Shaping a nanobody against a Sphingomonas DUF6916 family protein

The target is a DUF6916 family protein from Sphingomonas, possibly a single domain of it: MTEELLPRPMVLEEFTPLVGKIVRVDCEPRNVDLTLVEAAPLPDRGATPRPPFVVIFHSDPKVKLLAGIYAMRSGSFGPALVYLENTVPPRDAVPGHYYQAVFN

The starting binder is a nanobody, numbered sequentially rather than by an antibody scheme: QVQLQESGGGLVQAGGSLRLSCAASGSTFSFLYMGWYRQAPGKEREQVAGIYLTGGTNYADSVKGRFTISRDNDTVYLQMNSLKPEDTAVYYCAAYSLLEAYSGRSSPYWGQGTQVTVSS

Here is the predicted structure of the unmutated complex.
Amino acid sequence: MTEELLPRPMVLEEFTPLVGKIVRVDCEPRNVDLTLVEAAPLPDRGATPRPPFVVIFHSDPKVKLLAGIYAMRSGSFGPALVYLENTVPPRDAVPGHYYQAVFN
Amino acid sequence: QVQLQESGGGLVQAGGSLRLSCAASGSTFSFLYMGWYRQAPGKEREQVAGIYLTGGTNYADSVKGRFTISRDNDTVYLQMNSLKPEDTAVYYCAAYSLLEAYSGRSSPYWGQGTQVTVSS
Repeated sequence: MTEELLPRPMVLEEFTPLVGKIVRVDCEPRNVDLTLVEAAPLPDRGATPRPPFVVIFHSDPKVKLLAGIYAMRSGSFGPALVYLENTVPPRDAVPGHYYQAVFN
Repeated sequence: QVQLQESGGGLVQAGGSLRLSCAASGSTFSFLYMGWYRQAPGKEREQVAGIYLTGGTNYADSVKGRFTISRDNDTVYLQMNSLKPEDTAVYYCAAYSLLEAYSGRSSPYWGQGTQVTVSS
């Protein structure tokens, strides 16, 4: 039986070294590679337990993830649970699928 | 300051082969997408082939089965087989940075181009 991975708090500084690198997401029927394309702070209005931020990922057009919680790993990062949801990129963005993970 | 340097162009007989290379320098991060475009005299620039950081590829219909794109870090290659006179063009390397891919507009860096001439 596989041990259940539990959510944990994460900070922007865990993701900034991964910008421009491949991250792997566990899913069926096979694991999926994404590129971490952006990690940036969000406006902090003092309402969250830690500074909020967003992380953006890209998959090539032939690979599409559904919104959901995924175990993510890259080098020494993870495995860690990350909630990914689809997002619409700017009009002239590189083709493919974009996902965001928002941390409040 | 990102610089792209193309090589491998030249004159070749129809049915022949060429291999184009493009090396990117001056970046501290990988490019999300790199590719080759071409422009023949009197025509608009068109995409020939592209490759994503994760390995996904795409090709123009006119070159499928004859051209193969590959990537080694920040160097991209285009193997061009079974060349036709219609492939005659200036070939440009393009690279899309991560910051521009998401943060607003996809604005590639361009090489200066390399001439490919296919004689009949």

All structures and binding outcomes here come from computation, and none from experiment.

The first trial, Leu32Tyr/Tyr52Glu, scores far below the starting design. Binder Leu32, in the CDR1 loop, originally rests against target Thr35, Val37, His58 and Val94. Binder Tyr52, in CDR2, lies against target His58, Asp60, Pro61 and Val94 and hydrogen bonds to the backbone of Pro95. The variant has no reliable placement on the target, so its contacts are unknown. Tyrosine may crowd the leucine's site, while glutamate would bring a negative charge near target Asp60.

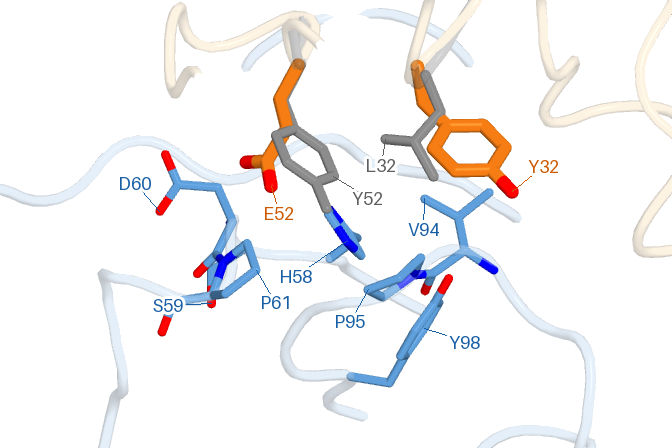
Tyr52Glu and Leu32Tyr overlaid on the earlier pose near target His58, Asp60 and Val94, with old side chains gray, new ones orange and target residues blue. Only one of the repeated predictions is pictured each time, with dashes for its possible hydrogen bonds; the text follows the consensus of the predictions, so the two can differ.

With Leu53Phe/Ala101Lys/Tyr102Ile, also made from the starting design, predicted affinity falls sharply. Binder Leu53 normally touches target Ile22. In CDR3, Ala101 meets target Val94, and Tyr102 spans target Glu38, Ile56 and Tyr98. No dependable new arrangement emerges. A long, charged lysine may not fit where a methyl group sat, and isoleucine offers less surface than an aromatic ring.

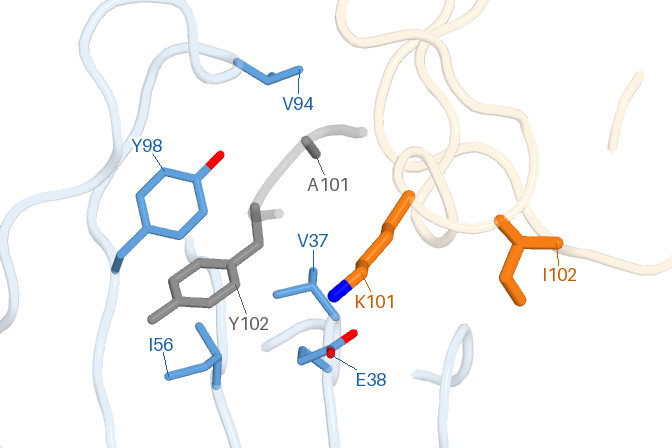
Tyr102Ile and Ala101Lys overlaid on the earlier pose near target Glu38, Ile56, Val94 and Tyr98.

Tyr52Phe/Ala101Tyr is much less likely to bind, by the model. Phenylalanine keeps the ring at binder position 52 but lacks the hydroxyl that presumably bonds to target Pro95. Tyrosine at 101 adds considerable bulk beside target Val94. Either could explain why the binder's position becomes uncertain.

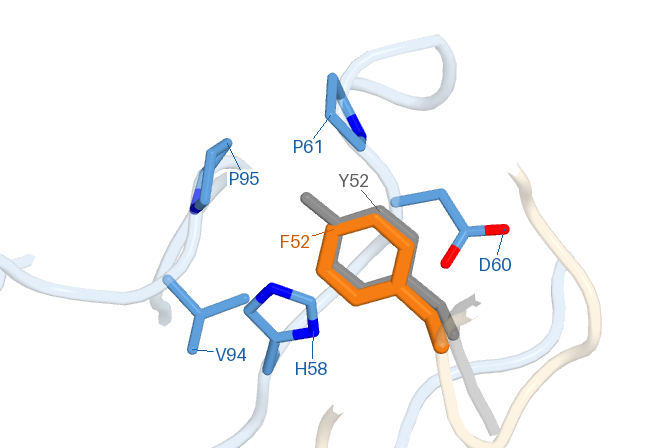
Tyr52Phe beside target His58, Asp60, Pro61 and Pro95.

Tyr52Leu/Leu53Arg/Arg105Pro is predicted to impair binding severely, and gives no convincing complex. Leucine cannot supply tyrosine's hydrogen bond, and arginine puts a charge beside the hydrophobic target Ile22. Binder Arg105 has no consistent partner on the target, but proline there could still alter CDR3 by restricting its backbone.

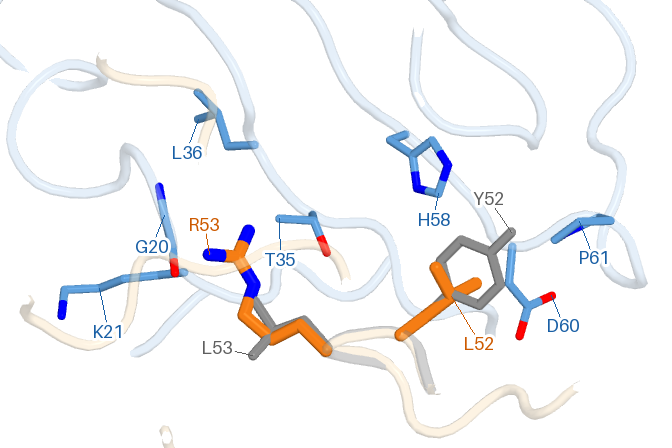
Tyr52Leu and Leu53Arg overlaid on the earlier pose near target Lys21, Thr35, His58 and Asp60.

For Tyr52Phe/Tyr102Ser, predicted affinity decreases. Binder position 52 again loses its hydroxyl, and serine removes the ring that lay against target Ile56 and Tyr98. The new contacts are unresolved and do not explain why this loss is milder than the preceding ones.

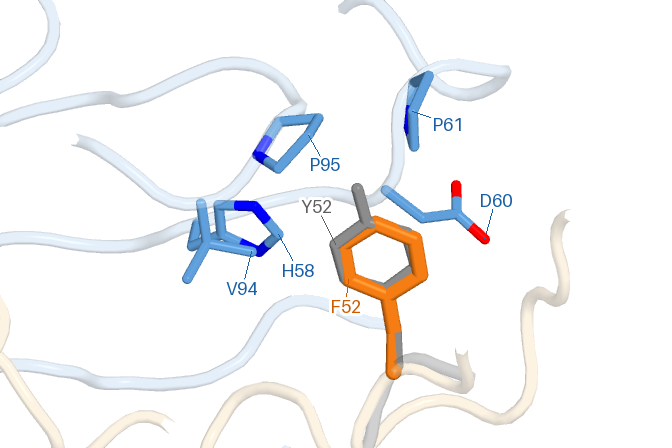
Tyr52Phe with target His58, Pro61, Val94 and Pro95.

Thr54His/Thr57Glu/Gly104Ile scores far below the starting design, still the best design so far. In CDR2, Thr54 contacts target Asp33, and the backbone of Thr57 hydrogen bonds to target Lys62. In CDR3, Gly104 grazes target Pro90. Glutamate might seem a good partner for that lysine, but no credible binding position results. Histidine may be too large, or the loop may need glycine's flexibility.

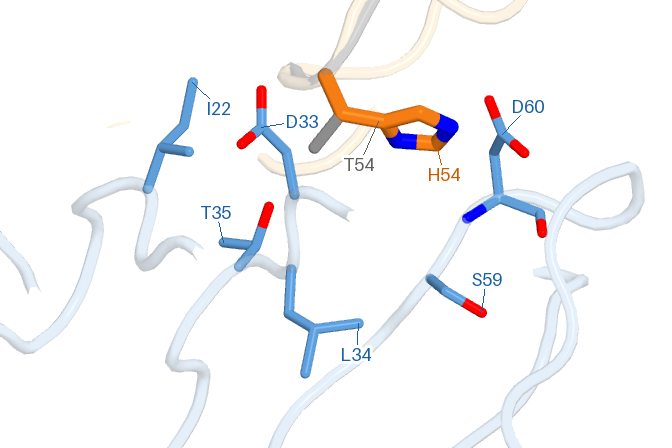
Thr54His overlaid on the earlier pose near target Ile22, Asp33 and Leu34.

With Gly56Ser/Leu98Val/Ser106Gly, predicted affinity rises sharply. In CDR2, where glycine hardly reached target Asp60, Ser56 now rests against it and forms a hydrogen bond. In CDR3, the shorter Val98 keeps leucine's contacts with target Gly20 and Val37 but lets go of Val19. Binder Gly106 gives up serine's hydrogen bond to the backbone of target Asp92 and only brushes that residue.

Unedited binder residues respond too. Ser30 gains a hydrogen bond to the backbone of target Gly20, Ala101 reaches target Val37 and Tyr102 reaches target Thr87, while Tyr52 loses touch with target Val94. The smaller CDR3 residues may let the loops settle more closely, although no single edit can be credited. All three carry forward in the best design so far.

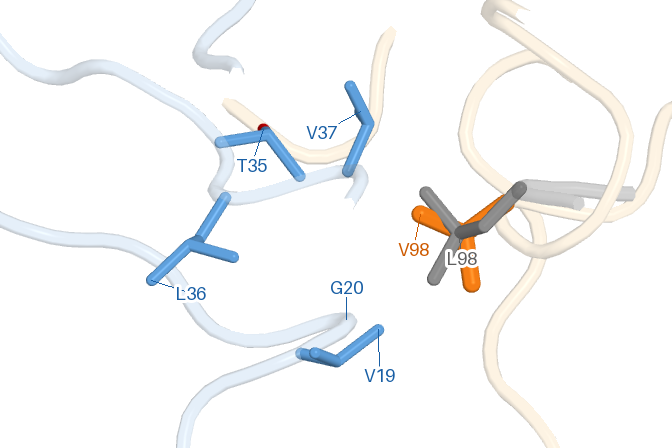
Leu98Val beside target Val19, Gly20 and Val37.

On this new background, Thr54Tyr/Ala101Trp/Tyr102Met is predicted to impair binding greatly. Before the edits, binder Ala101 sits against target Val37 and Val94, and its backbone hydrogen bonds to target Tyr98 and the Val94 backbone. Binder Tyr102 covers target Ile56, Thr87, Pro89, Pro90 and Tyr98. The variant cannot be placed reliably. So close an approach probably leaves little room for tryptophan, though the lost ring at 102 and the added bulk near target Asp33 may also matter.

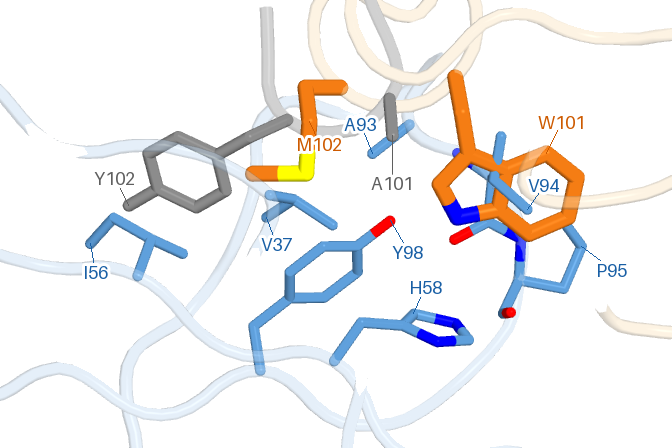
Tyr102Met and Ala101Trp overlaid on the earlier pose near target Val37, Ile56, Val94 and Tyr98.

Tyr33Val/Leu53Asp scores far below the best design so far, with no clear bound arrangement. Binder Tyr33, in CDR1, only skims target Val94, though its ring could support neighboring loops. Aspartate replaces a hydrophobic partner for target Ile22 with a charge that is probably costly to bury.

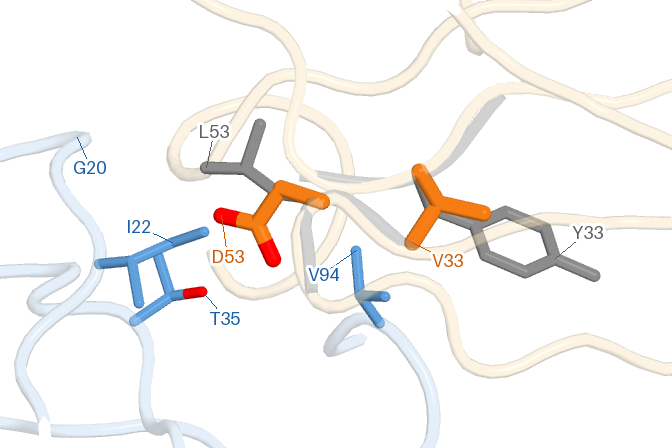
Tyr33Val and Leu53Asp overlaid on the earlier pose near target Ile22, Thr35 and Val94.

After Leu32Met/Tyr96Lys/Tyr102Phe, predicted affinity decreases steeply. Binder Leu32 and the CDR3 residue Tyr96 both lean on target Val94, a nonpolar side chain that offers nothing to lysine's charge. The other two edits look conservative, but methionine changes the shape and phenylalanine drops a hydroxyl. Without trustworthy new contacts, none of the three can be cleared.

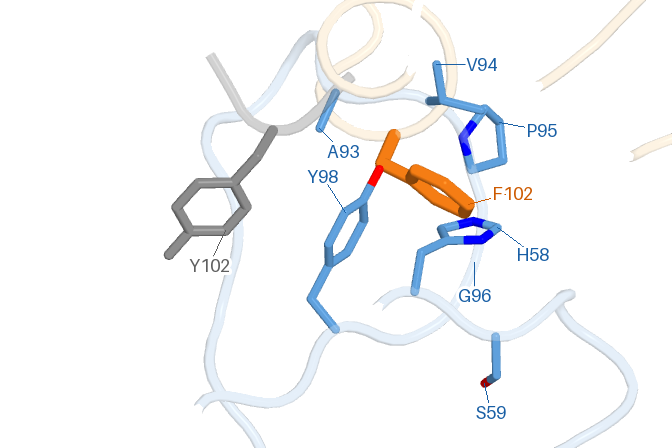
Tyr102Phe overlaid on the earlier pose near target His58, Val94 and Tyr98.

Tyr52Arg/Tyr96Val makes the nanobody far less likely to bind, by the model. It removes one ring from target His58, Asp60 and Pro61 and another from target Val94. Arginine could in principle pair with target Asp60, but no well-defined complex appears. Any such attraction seems insufficient to offset the two lost tyrosines.

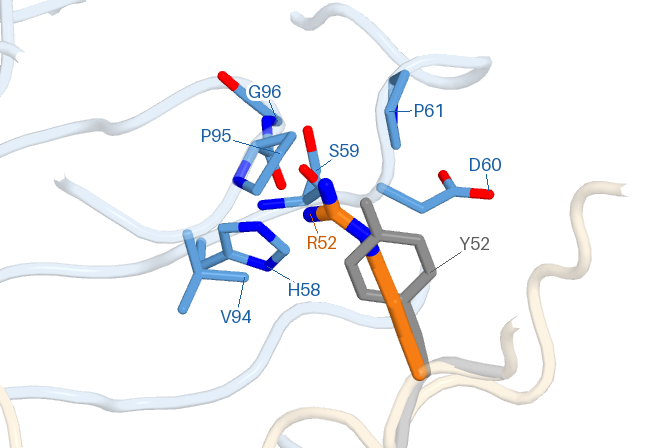
Tyr52Arg overlaid on the earlier pose near target His58, Asp60, Pro61 and Pro95.

With Leu32Ile/Tyr102Arg/Gly106Asp, predicted affinity falls a long way, and the binder's placement is again doubtful. Isoleucine branches closer to the backbone than leucine and may fit differently against target Thr35 and Val37. Arginine brings charge to the largely nonpolar patch around target Ile56 and Pro89, and aspartate could be repelled by target Asp92.

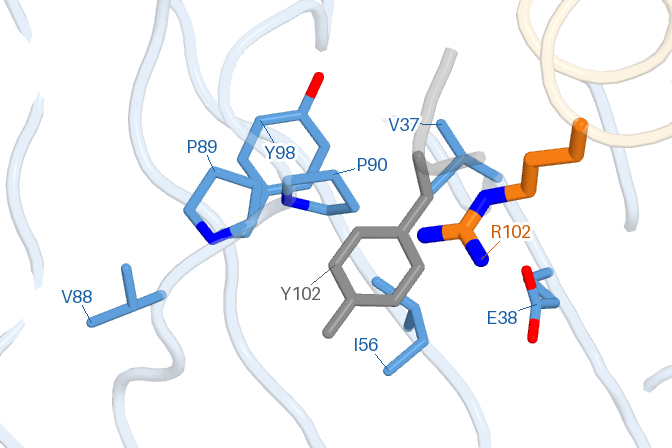
Tyr102Arg overlaid on the earlier pose near target Glu38, Ile56, Pro89 and Tyr98.

Leu32Glu/Leu53Gln/Gly104Lys is predicted to impair binding heavily. The two leucines that cover target Val37, Val94 and Ile22 become charged or polar, which probably sacrifices hydrophobic burial. Lysine adds a long side chain where binder Gly104 lightly touches target Asp92 and Ala93. No replacement contacts can be assigned with confidence.

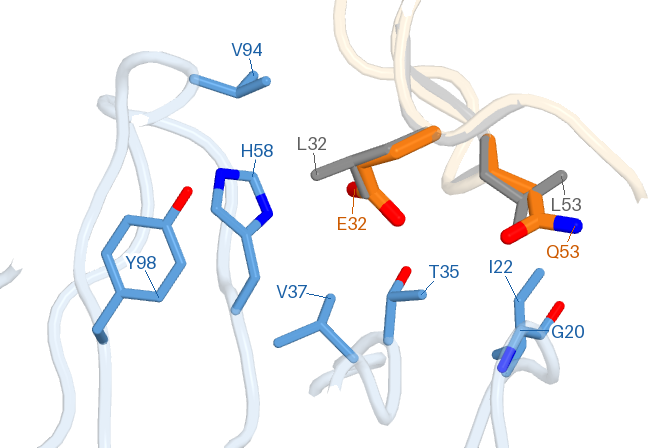
Leu32Glu and Leu53Gln overlaid on the earlier pose near target Ile22, Thr35, Val37 and Val94.

Thr57Ser/Tyr96Ile/Gly106Leu scores far below the best design so far and leaves the complex poorly defined. Binder Thr57 bonds to target Lys62 through its backbone, which serine could also do. Likelier causes are the loss of the ring against target Val94, even to another hydrophobic residue, or leucine's bulk near target Asp92.

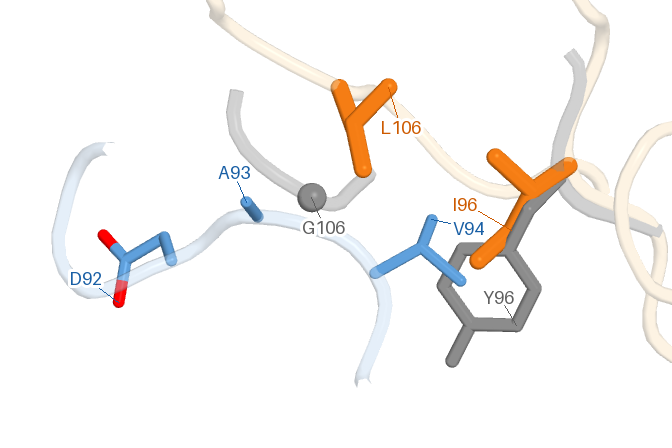
Gly106Leu and Tyr96Ile overlaid on the earlier pose near target Asp92, Ala93 and Val94.

For Tyr52Leu/Ala101Arg/Ser103Tyr, predicted affinity decreases greatly. Binder Ser103, in CDR3, makes only glancing contact with target Pro90. The other edits remove the tyrosine that bonds to target Pro95 and enlarge the alanine beside target Val94. The new geometry is uncertain, but lysine, tyrosine, tryptophan and arginine at binder position 101 have all accompanied losses, suggesting a size limit.

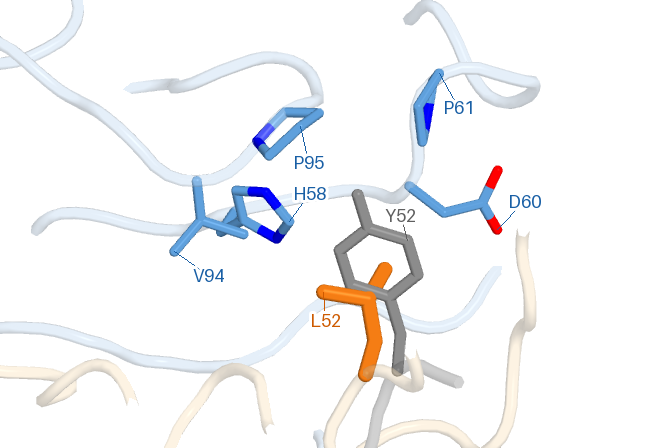
Tyr52Leu beside target His58, Asp60, Pro61 and Pro95.

Tyr52Leu/Ser103Tyr/Ser107Ile is much less likely to bind, by the model, and finds no settled position. Binder Ala101 is intact here, so keeping it does not suffice. Since binder Ser103 hardly meets the target and Ser107 has no lasting contact, the loss of Tyr52 is the simplest explanation, though a change in CDR3 shape remains possible.

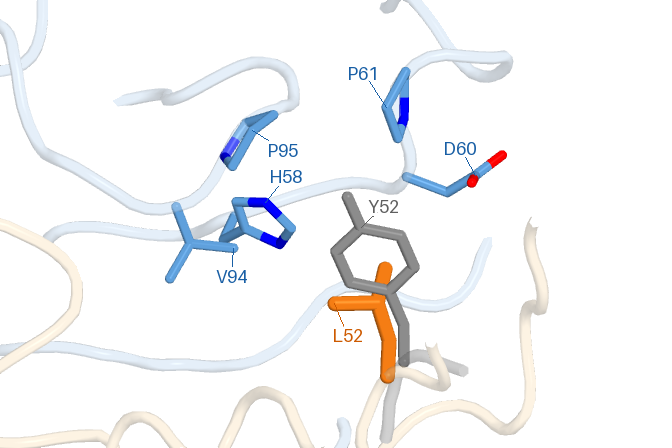
Tyr52Leu with target His58, Pro61, Val94 and Pro95.

With Leu32His/Tyr96Arg, predicted affinity falls steeply. Both original binder residues help cover target Val94, and both replacements are more polar. The variant's contacts cannot be established, but the result fits a preference for nonpolar surface around that valine.

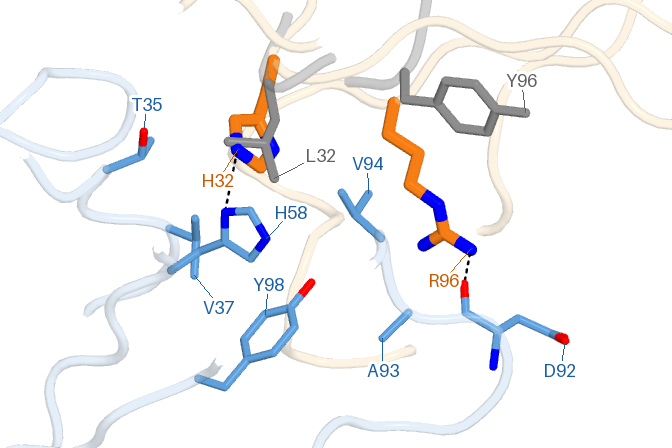
Leu32His and Tyr96Arg beside target Thr35, Val37, His58 and Val94.

With Ser56Gly/Tyr96Trp, predicted affinity increases. Binder Trp96 rests on target Val94 as tyrosine did, and its broader ring may cover the valine more fully. This would fit the losses in variants carrying lysine, valine, isoleucine or arginine there, none of them aromatic. Binder position 56 returns to glycine, surrendering its hydrogen bond and nearly all contact with target Asp60, while binder Thr54 gains a contact with target Leu34. The serine is therefore dispensable in this combination, although the two edits' effects cannot be separated. Both carry forward in the best design so far.

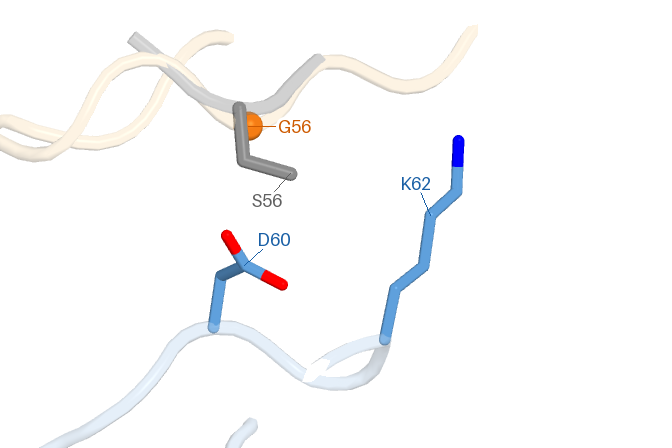
Ser56Gly beside target Asp60 and Lys62.

Tyr52Asn/Gly56Asp scores far below that design and yields no reliable complex. Asparagine can form hydrogen bonds, but is probably too short to reach target Pro95 and lacks a ring to lay against His58 and Pro61. Aspartate would face the like charge of target Asp60.

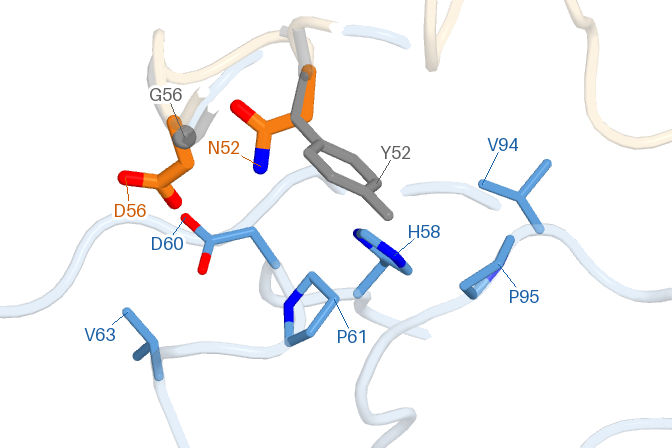
Tyr52Asn and Gly56Asp overlaid on the earlier pose near target His58, Asp60, Pro61 and Pro95.

The best design overall differs from the start by Tyr96Trp/Leu98Val/Ser106Gly: QVQLQESGGGLVQAGGSLRLSCAASGSTFSFLYMGWYRQAPGKEREQVAGIYLTGGTNYADSVKGRFTISRDNDTVYLQMNSLKPEDTAVYYCAAWSVLEAYSGRGSPYWGQGTQVTVSS

It scores far above the starting design, and its interface is predicted with moderate confidence.

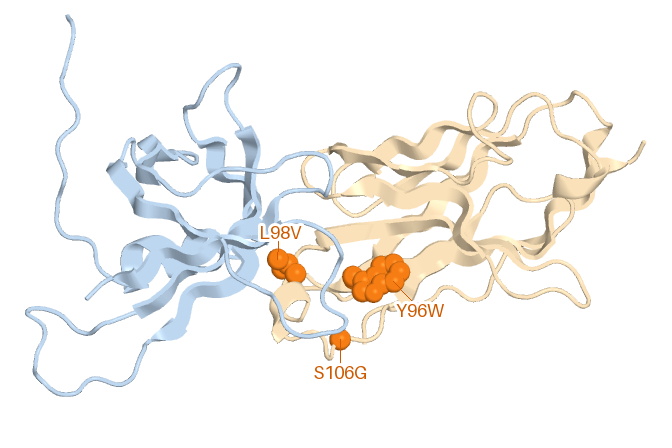
The whole final complex, with the target pale blue, the binder pale orange and the changes Tyr96Trp, Leu98Val and Ser106Gly as orange spheres.

Because every trial combines edits, preferences at single positions remain inferences. The predictions favor a closely fitted hydrophobic cover over target Val37 and Val94, built from binder Leu32, an aromatic residue at 96, a compact valine at 98 and a small alanine at 101, with Tyr33 alongside. They also favor two further binder tyrosines: Tyr52, which lies against target His58, Asp60 and Pro61 and bonds to the Pro95 backbone, and Tyr102, which covers target Ile56, Pro89, Pro90 and Tyr98. Binder Leu53 gives target Ile22 a nonpolar partner, and glycine suits binder position 106. Hydrogen bonds from binder Ser30 to target Gly20, and from the binder Thr57 backbone to target Lys62, add polar contacts.

The predictions disfavor combinations that put charged or polar residues on the hydrophobic contacts, enlarge binder Ala101 or Gly104, remove the ring at binder position 96, or place acids near target Asp60 and Asp92. Even conservative replacements of binder Leu32, Tyr52 and Tyr102 appear only in lower-scoring variants, so the predictions favor keeping those residues as they are.